# Nanobody design against an NTF2 fold immunity protein

The target is an NTF2 fold immunity protein domain-containing protein from Spartinivicinus.

Target sequence: MLQLGPNLIQFQAAKELSEHCPAAKEIQQELVNINQQTGIKWVFANGFWDQTKNKCSVIYHHSSEPVNEEYQLTVFAKQTENGWQVSHQLKQPN

Starting nanobody (both chains numbered sequentially): EVQLVESGGGVVQPGGSLRLSCVASRITFSRHIVAWYRQTPGNQRDWLATIINPENTYYADSVKGRFTVSRDNAKNTVYLQMNSLRPEDTALYYCRDFNTNYWGQGTLVTVSS

A model of the two together, with the target as the first chain:
Amino acid sequence: MLQLGPNLIQFQAAKELSEHCPAAKEIQQELVNINQQTGIKWVFANGFWDQTKNKCSVIYHHSSEPVNEEYQLTVFAKQTENGWQVSHQLKQPN
Amino acid sequence: EVQLVESGGGVVQPGGSLRLSCVASRITFSRHIVAWYRQTPGNQRDWLATIINPENTYYADSVKGRFTVSRDNAKNTVYLQMNSLRPEDTALYYCRDFNTNYWGQGTLVTVSS
């Protein structure tokens, strides 16, 4: 993991998700849901914990053979009064 | 506003074939991840097939070998070819653009003798 500031951590291994993200289970469940809804197996790339915003952001890439285009899926978990709110965003090659 | 329109549904006998189309308007979805789903009354939508590009297609086990997803980028269209249709394939079929999370209105497929 990389400490990017007093309240911001970057982690580059999937096994570090549960160590640094309080919403690790919520992130993992949303990824399972997305994989089931599309049949795509998204592969961990890196993650961020922002203590100021109480927000996890985890970046995934799709695994394909051959890899000609790189799509980026980001799954977010942000703490609210009702618990963890989970969302996602997909970016595609230009 | 973005609109996806499914078409090609109809009534067919068991063992028959149908080809569904999903046409996008007001966006070019040629590089989008597009998926097909179906829904029967009282049930959740079931994922069937996904296309990223011709080399990256994915299928649910229930339709693998019978259904084929493809796209024609010149026509801004994604297809679902359905072969060896069975009565349990009767459903409302939807396409979804995963990049924008828009859905079409659905096209009805009925497999019945």
């Amino acid at each position: 993991m990389l400490q990017l500031g007093p309240n911001l951590i970057q982690f580059q291994a999937a096994k570090e998700l549960s160590e640094h993200c309080p919403a690790a289970k919520e992130i993992q469940q949303e990824l399972v849901n997305i994989n089931q809804q599309t049949g795509i197996k998204w592969v961990f790339a890196n993650g961020f914990w922002d203590q100021t915003k109480n927000k996890c952001s985890v970046i995934y890439h799709h695994s394909s053979e051959p890899v000609n285009e790189e799509y980026q899926l980001t799954v977010f978990a942000k703490q609210t009064e009702n618990g963890w709110q989970v969302s996602h965003q997909l970016k595609q090659p230009n | 506003e973005v609109q996806l329109v499914e078409s090609g549904g109809g009534v067919v006998q068991p063992g028959g074939s149908l080809r569904l189309s999903c046409v996008a308007s007001r966006i070019t979805f040629s590089r989008h991840i597009v998926a097909w789903y179906r829904q029967t009354p009282g049930n959740q939508r079931d994922w069937l097939a996904t296309i990223i590009n011709p080399e990256n297609t994915y299928y649910a086990d229930s339709v693998k070998g019978r259904f084929t997803v493809s796209r024609d980028n010149a026509k801004n269209t994604v297809y679902l070819q359905m072969n060896s249709l069975r009565p349990e394939d009767t459903a409302l079929y939807y396409c979804r653009d995963f990049n924008t999370n828009y859905w079409g209105q659905g096209t009805l497929v009925t497999v019945s003798s």

Every structure, gain, loss and neutral effect here is computed rather than measured.

## 1. I52M + N56I

In the binder's CDR2, I52 rests against target I40 and Y71, while N56 grazes target S64, E65 and P66. Do these swaps improve predicted recognition?

Result: Yes, and this mutant becomes the working design. M52 keeps both partners, reaches target H62 and makes a backbone hydrogen bond to Y71. I56 only brushes H62, so methionine's reach may matter more, though neither swap is tested alone.

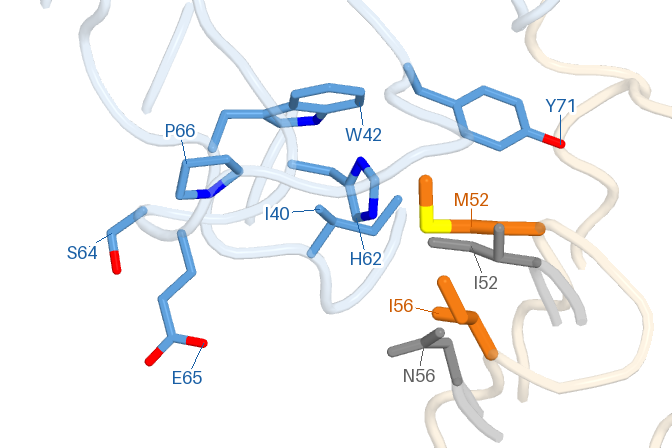
I52M + N56I near target I40, H62 and Y71, with old side chains gray, new ones orange and target residues blue. These views use one predicted model apiece and draw its polar contacts as dashes; the text follows the consensus of the predictions, so the two can differ.

## 2. N53S

N53 in CDR2 lightly touches target E69 and Y71. What is the expected effect of serine?

Result: Essentially none, so N53 stays. S53 hydrogen-bonds to E69 and, through backbone, to Y71, perhaps merely replacing bonds to water.

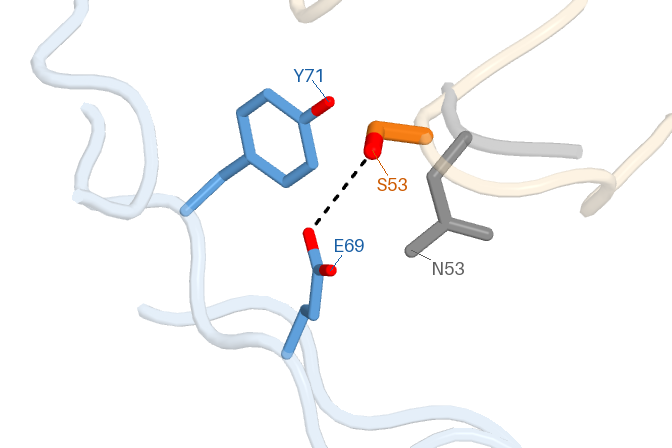
N53S beside target E69 and Y71.

## 3. T50V + R96K

T50 in CDR2 hydrogen-bonds to target T38's backbone, and R96 in CDR3 to target Q37. Gain, loss or neutral?

Result: A large predicted loss, with no reliable binding pose. Valine lacks the hydroxyl and lysine the guanidinium group, so either bond may be lost.

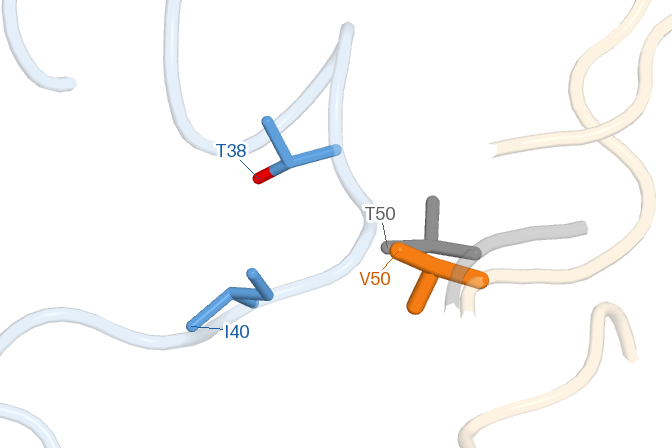
T50V near target T38 and I40.

## 4. R31S + H32S + F98G

In CDR1, R31 forms a salt bridge with target E69 and a backbone bond to Y71, while H32 grazes target Y71 and Q92. F98 in CDR3 contacts target I34, T38, H88 and L90. Does predicted recognition improve?

Result: No, it worsens sharply, and the mutant cannot be placed confidently. Shrinking three side chains probably removes too much contact surface.

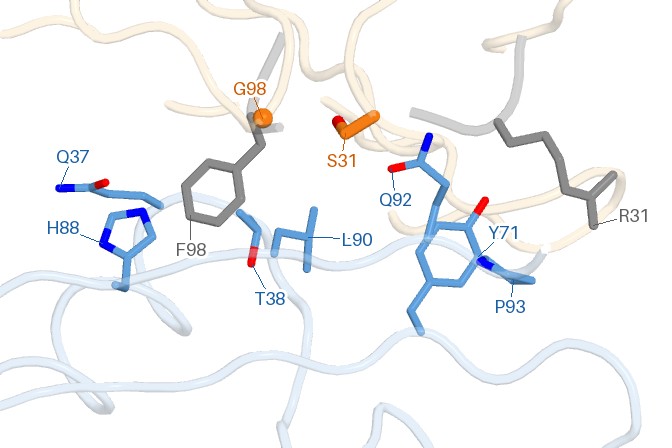
F98G and R31S on the earlier pose, near target T38, Y71, H88 and L90.

## 5. R31Q + R96Y

These arginines engage target E69 and Y71, and target Q37, respectively. How is binding expected to respond?

Result: It is expected to fall steeply, and no dependable pose emerges. Losing either arginine's long, charged side chain could be responsible.

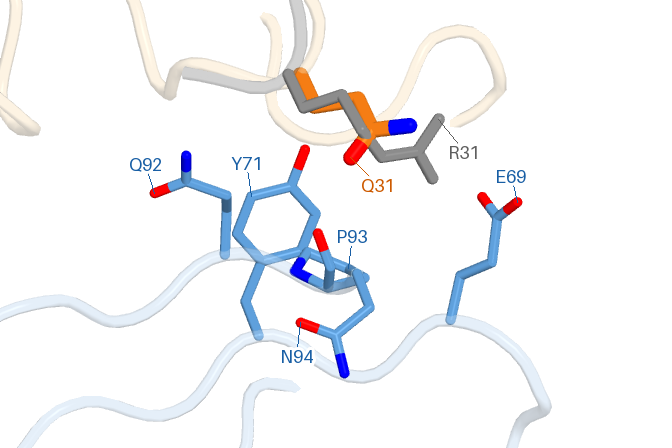
R31Q on the earlier pose, near target E69, Y71 and Q92.

## 6. I56M + Y58I + N99D

In CDR2, I56 brushes target H62 and Y58 covers target G39 and I40. N99 in CDR3 touches target L90 and hydrogen-bonds to Q92. Gain, loss or neutral?

Result: A predicted loss. M56 meets target S64, I58 keeps its partners, and D99 retains only L90. The missing Q92 bond may outweigh new contacts elsewhere, including a salt bridge from binder R31 to target E70.

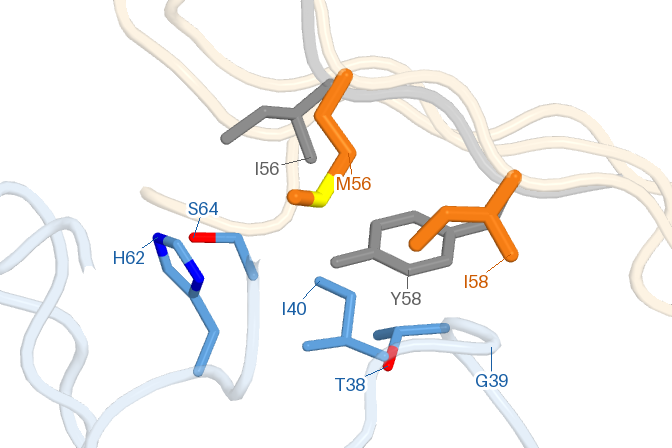
Y58I and I56M near target G39, I40, H62 and S64.

## 7. Y58R + R96D

Y58 lies against target G39 and I40, and R96 bonds to target Q37. Is recognition predicted to improve?

Result: No, it is far worse, with no trustworthy pose. Short, acidic aspartate probably cannot replace arginine's bond, although R58 may contribute.

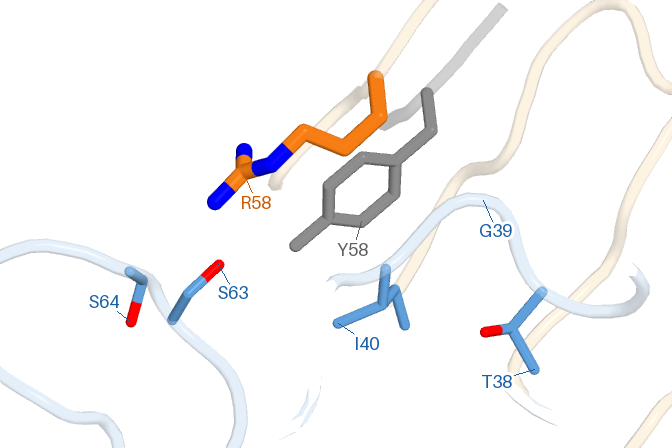
Y58R near target T38, G39 and I40.

## 8. R31Y

R31 pairs with target E69 and makes a backbone bond to Y71. What effect is expected from tyrosine?

Result: Much weaker predicted binding. The nanobody adopts a different pose, with Y31 against target Q89. A bulky, uncharged ring apparently suits the original site poorly.

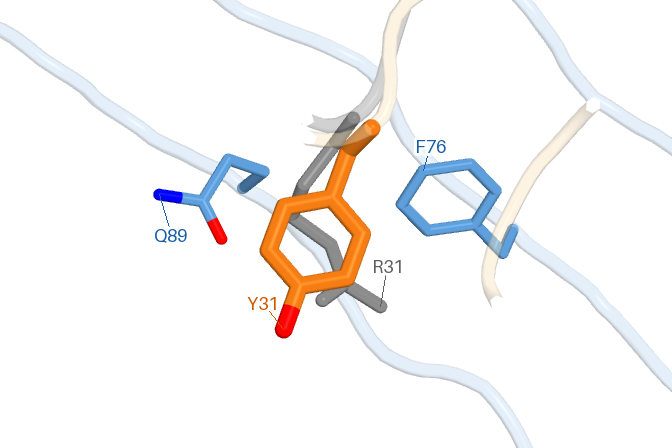
R31Y near target F76 and Q89, with the old binder laid onto the new pose.

## 9. F98W

F98 sits among target I34, T38, H88 and L90. Gain, loss or neutral?

Result: A predicted gain, and W98 joins the working design. It gives up L90 but adds target Q37, suggesting that the larger ring fits better against the target's helix.

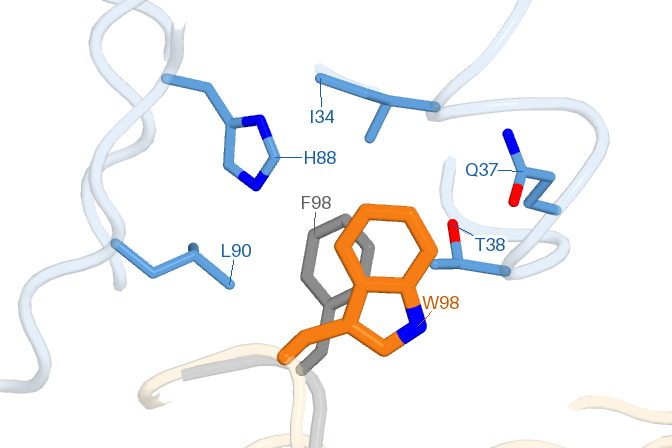
F98W among target I34, Q37, T38, H88 and L90.

## 10. N53S

With W98 in place, N53 still grazes target E69 and Y71. Does serine now improve predicted recognition?

Result: No, it is about the same, and N53 stays. S53 makes a backbone bond to Y71 and binder H32 bonds to target Q92, but these additions bring no evident benefit.

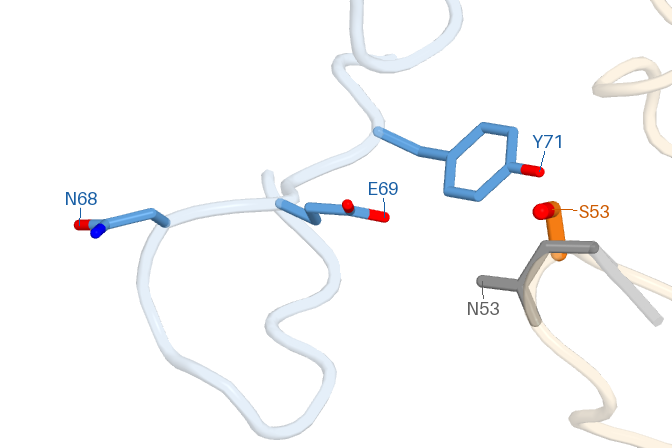
N53S near target N68, E69 and Y71.

## 11. T50Y + I56M + Y58L

T50 bonds to target T38's backbone and touches T38 and I40. I56 contacts target H62, while Y58 bonds to H62 and covers G39 and I40. What is the expected effect?

Result: Greatly diminished predicted binding, without a credible pose. Tyrosine may crowd threonine's small space, though the other swaps could share the blame.

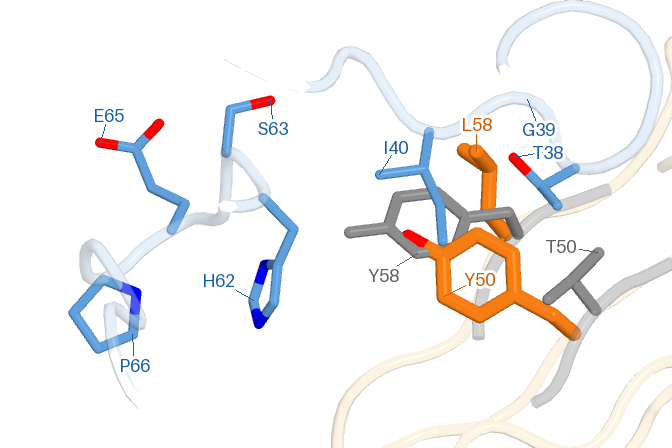
Y58L and T50Y near target T38, G39, I40 and H62.

## 12. R31K + I33V + M52L

R31 now touches target Q92 and P93, with bonds involving backbone to Y71, P93 and N94. I33 in CDR1 contacts target I40, W42, Y71 and L90, and M52 contacts target I40, H62 and Y71. Gain, loss or neutral?

Result: A predicted gain, so all three enter the working design. K31 drops P93, V33 keeps only Y71 and L90, and L52 retains its partners and adds a backbone bond to Y71. The mostly reduced contacts do not explain the improvement.

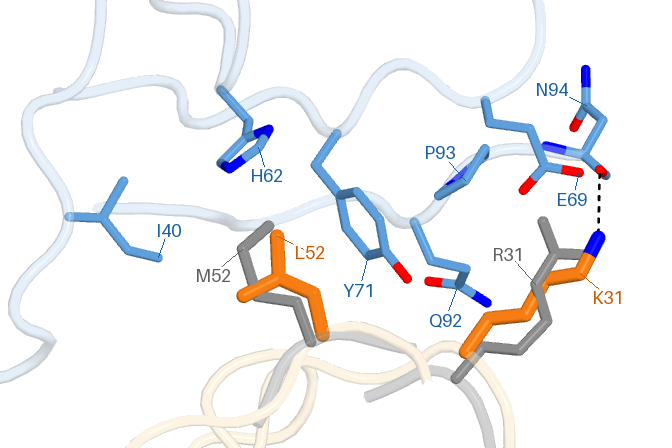
R31K and M52L near target I40, H62, Y71, Q92 and N94.

## 13. K31Y + A35Y + I56T

K31 engages target Y71, Q92 and N94, A35 in CDR1 grazes target Q37, and I56 touches target H62. Does predicted recognition improve?

Result: No, it drops sharply, leaving no reliable pose. Tyrosine at 31 already fared badly alone, making it a likely contributor.

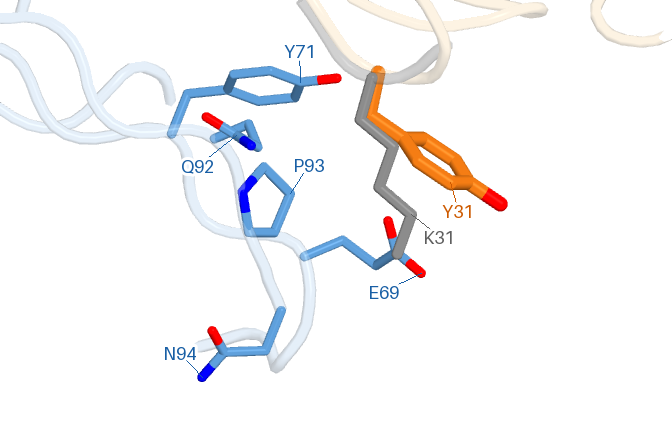
K31Y on the earlier pose, near target Y71, Q92 and N94.

## 14. H32N + W98F + N101Q

H32 brushes target Q92, W98 contacts target I34, Q37, T38 and H88, and N101 in CDR3 bonds to H88. What should we expect?

Result: Weaker predicted binding. N32 rests against Q92, F98 trades Q37 for target L73 and L90, and Q101 makes no lasting contact. Binder R96's bond and framework Y37's packing with Q37 also vanish, so a looser hold on that helix may be responsible.

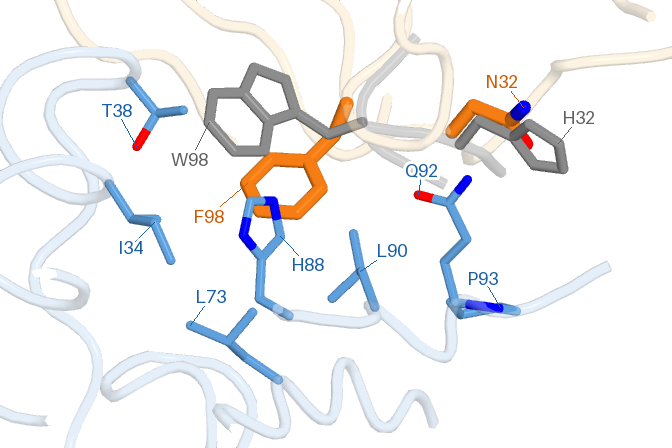
W98F and H32N near target I34, T38, H88, L90 and Q92.

## 15. Y58S

Y58 covers target G39, I40 and H62 and hydrogen-bonds to H62. Gain, loss or neutral?

Result: Neutral in the prediction, so Y58 stays. S58 touches only G39 and bonds to its backbone, which may offset losing the ring.

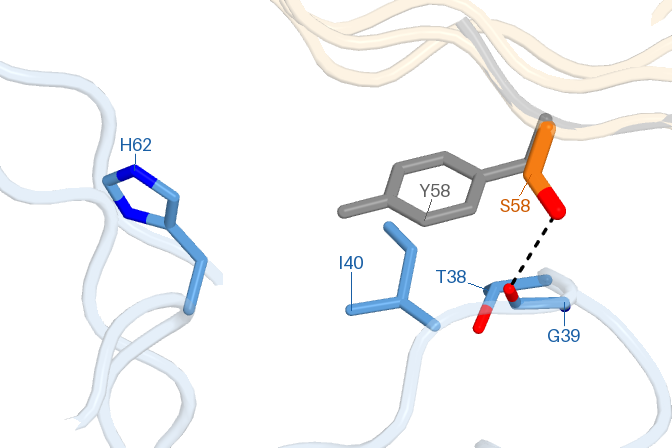
Y58S near target G39, I40 and H62.

## 16. H32N + L52I + R96L

H32 grazes target Q92, L52 contacts target I40, H62 and Y71, and R96 bonds to target Q37. Is better recognition predicted?

Result: No, it is much worse, and the pose is uncertain. Leucine's side chain cannot hydrogen-bond to Q37, a plausible cause that this mutant does not isolate.

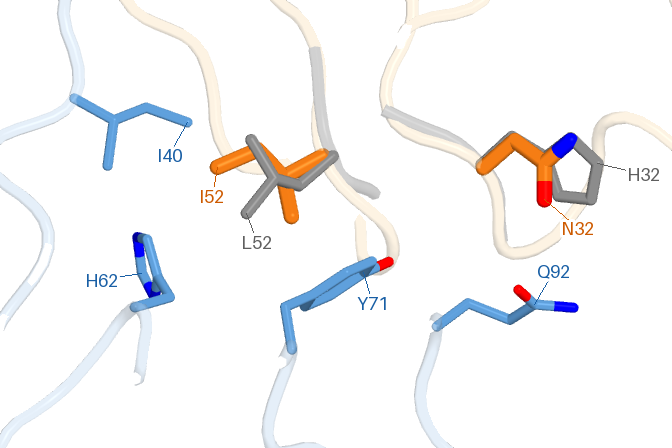
L52I and H32N on the earlier pose, near target I40, H62, Y71 and Q92.

## 17. W98F

W98 spans target I34, Q37, T38 and H88. What is the expected effect of phenylalanine alone?

Result: Diminished predicted binding. F98 keeps only Q37 and T38, suggesting that the smaller ring cannot cover the whole patch at once.

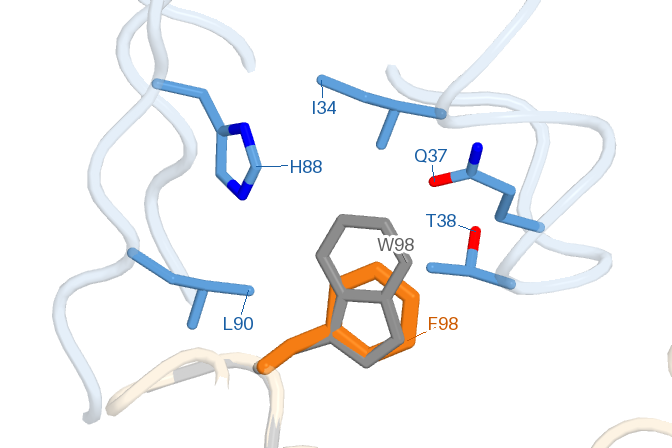
W98F among target I34, Q37, T38 and H88.

## 18. N53S + Y58L + N99F

N53 brushes target Y71, Y58 contacts target G39, I40 and H62, and N99 bonds to target Q92. Gain, loss or neutral?

Result: A large predicted loss. S53 gains a backbone bond to Y71, L58 touches only I40, and F99 meets Q92 without bonding. Binder K31, L52 and I56 also lose contacts. N53S was neutral alone, so the lost polar groups at 58 and 99 are likelier causes.

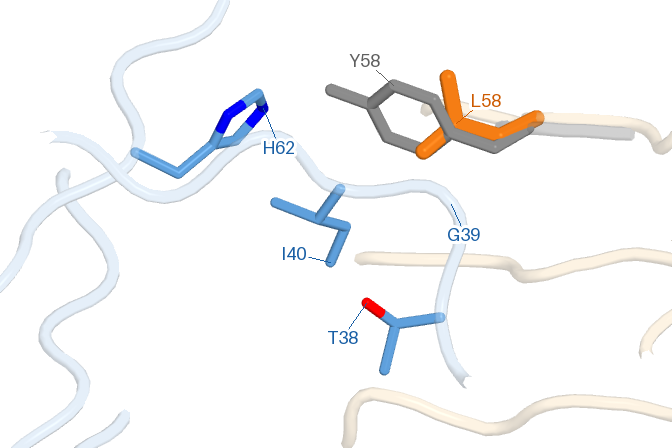
Y58L near target G39, I40 and H62.

## What this target wants

The best design is mutant 12, carrying R31K + I33V + I52L + N56I + F98W. It is predicted to bind far better than the start, with a confidently modelled interface.

Final sequence: EVQLVESGGGVVQPGGSLRLSCVASRITFSKHVVAWYRQTPGNQRDWLATILNPEITYYADSVKGRFTVSRDNAKNTVYLQMNSLRPEDTALYYCRDWNTNYWGQGTLVTVSS

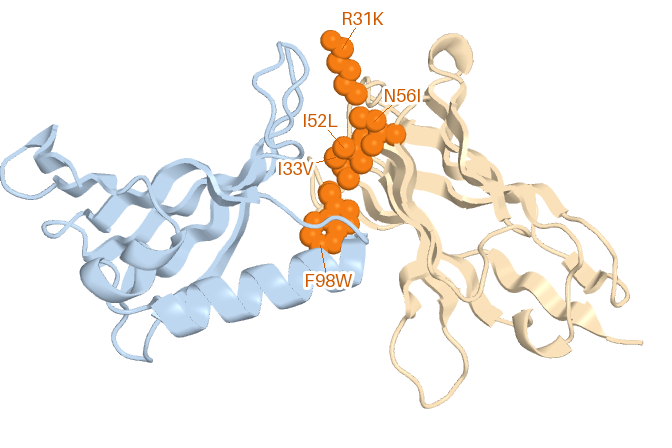
The final complex, target pale blue and binder pale orange, with side chains changed from the start as orange spheres.

The predictions favor tryptophan at binder position 98, against target I34, Q37, T38 and H88, a preference supported by single swaps in both directions. Binder Y37, W47, T50 and R96 also hold the target's Q37–G39 stretch. Every mutant replacing T50 or R96 fares far worse, although always alongside other swaps.

Around target I40, H62, Y71 and L90, the predictions favor aliphatic side chains at binder positions 33, 52 and 56. They also favor a long, basic residue at 31, and asparagines at 99 and 101 for hydrogen bonds to target Q92 and H88. Positions 53 and 58 each tolerate serine.

The predictions argue against tyrosine at 31 and a smaller residue at 98 and, less directly, against bulk at 35 or 50 and losing the polar group at 58 or the amide at 99.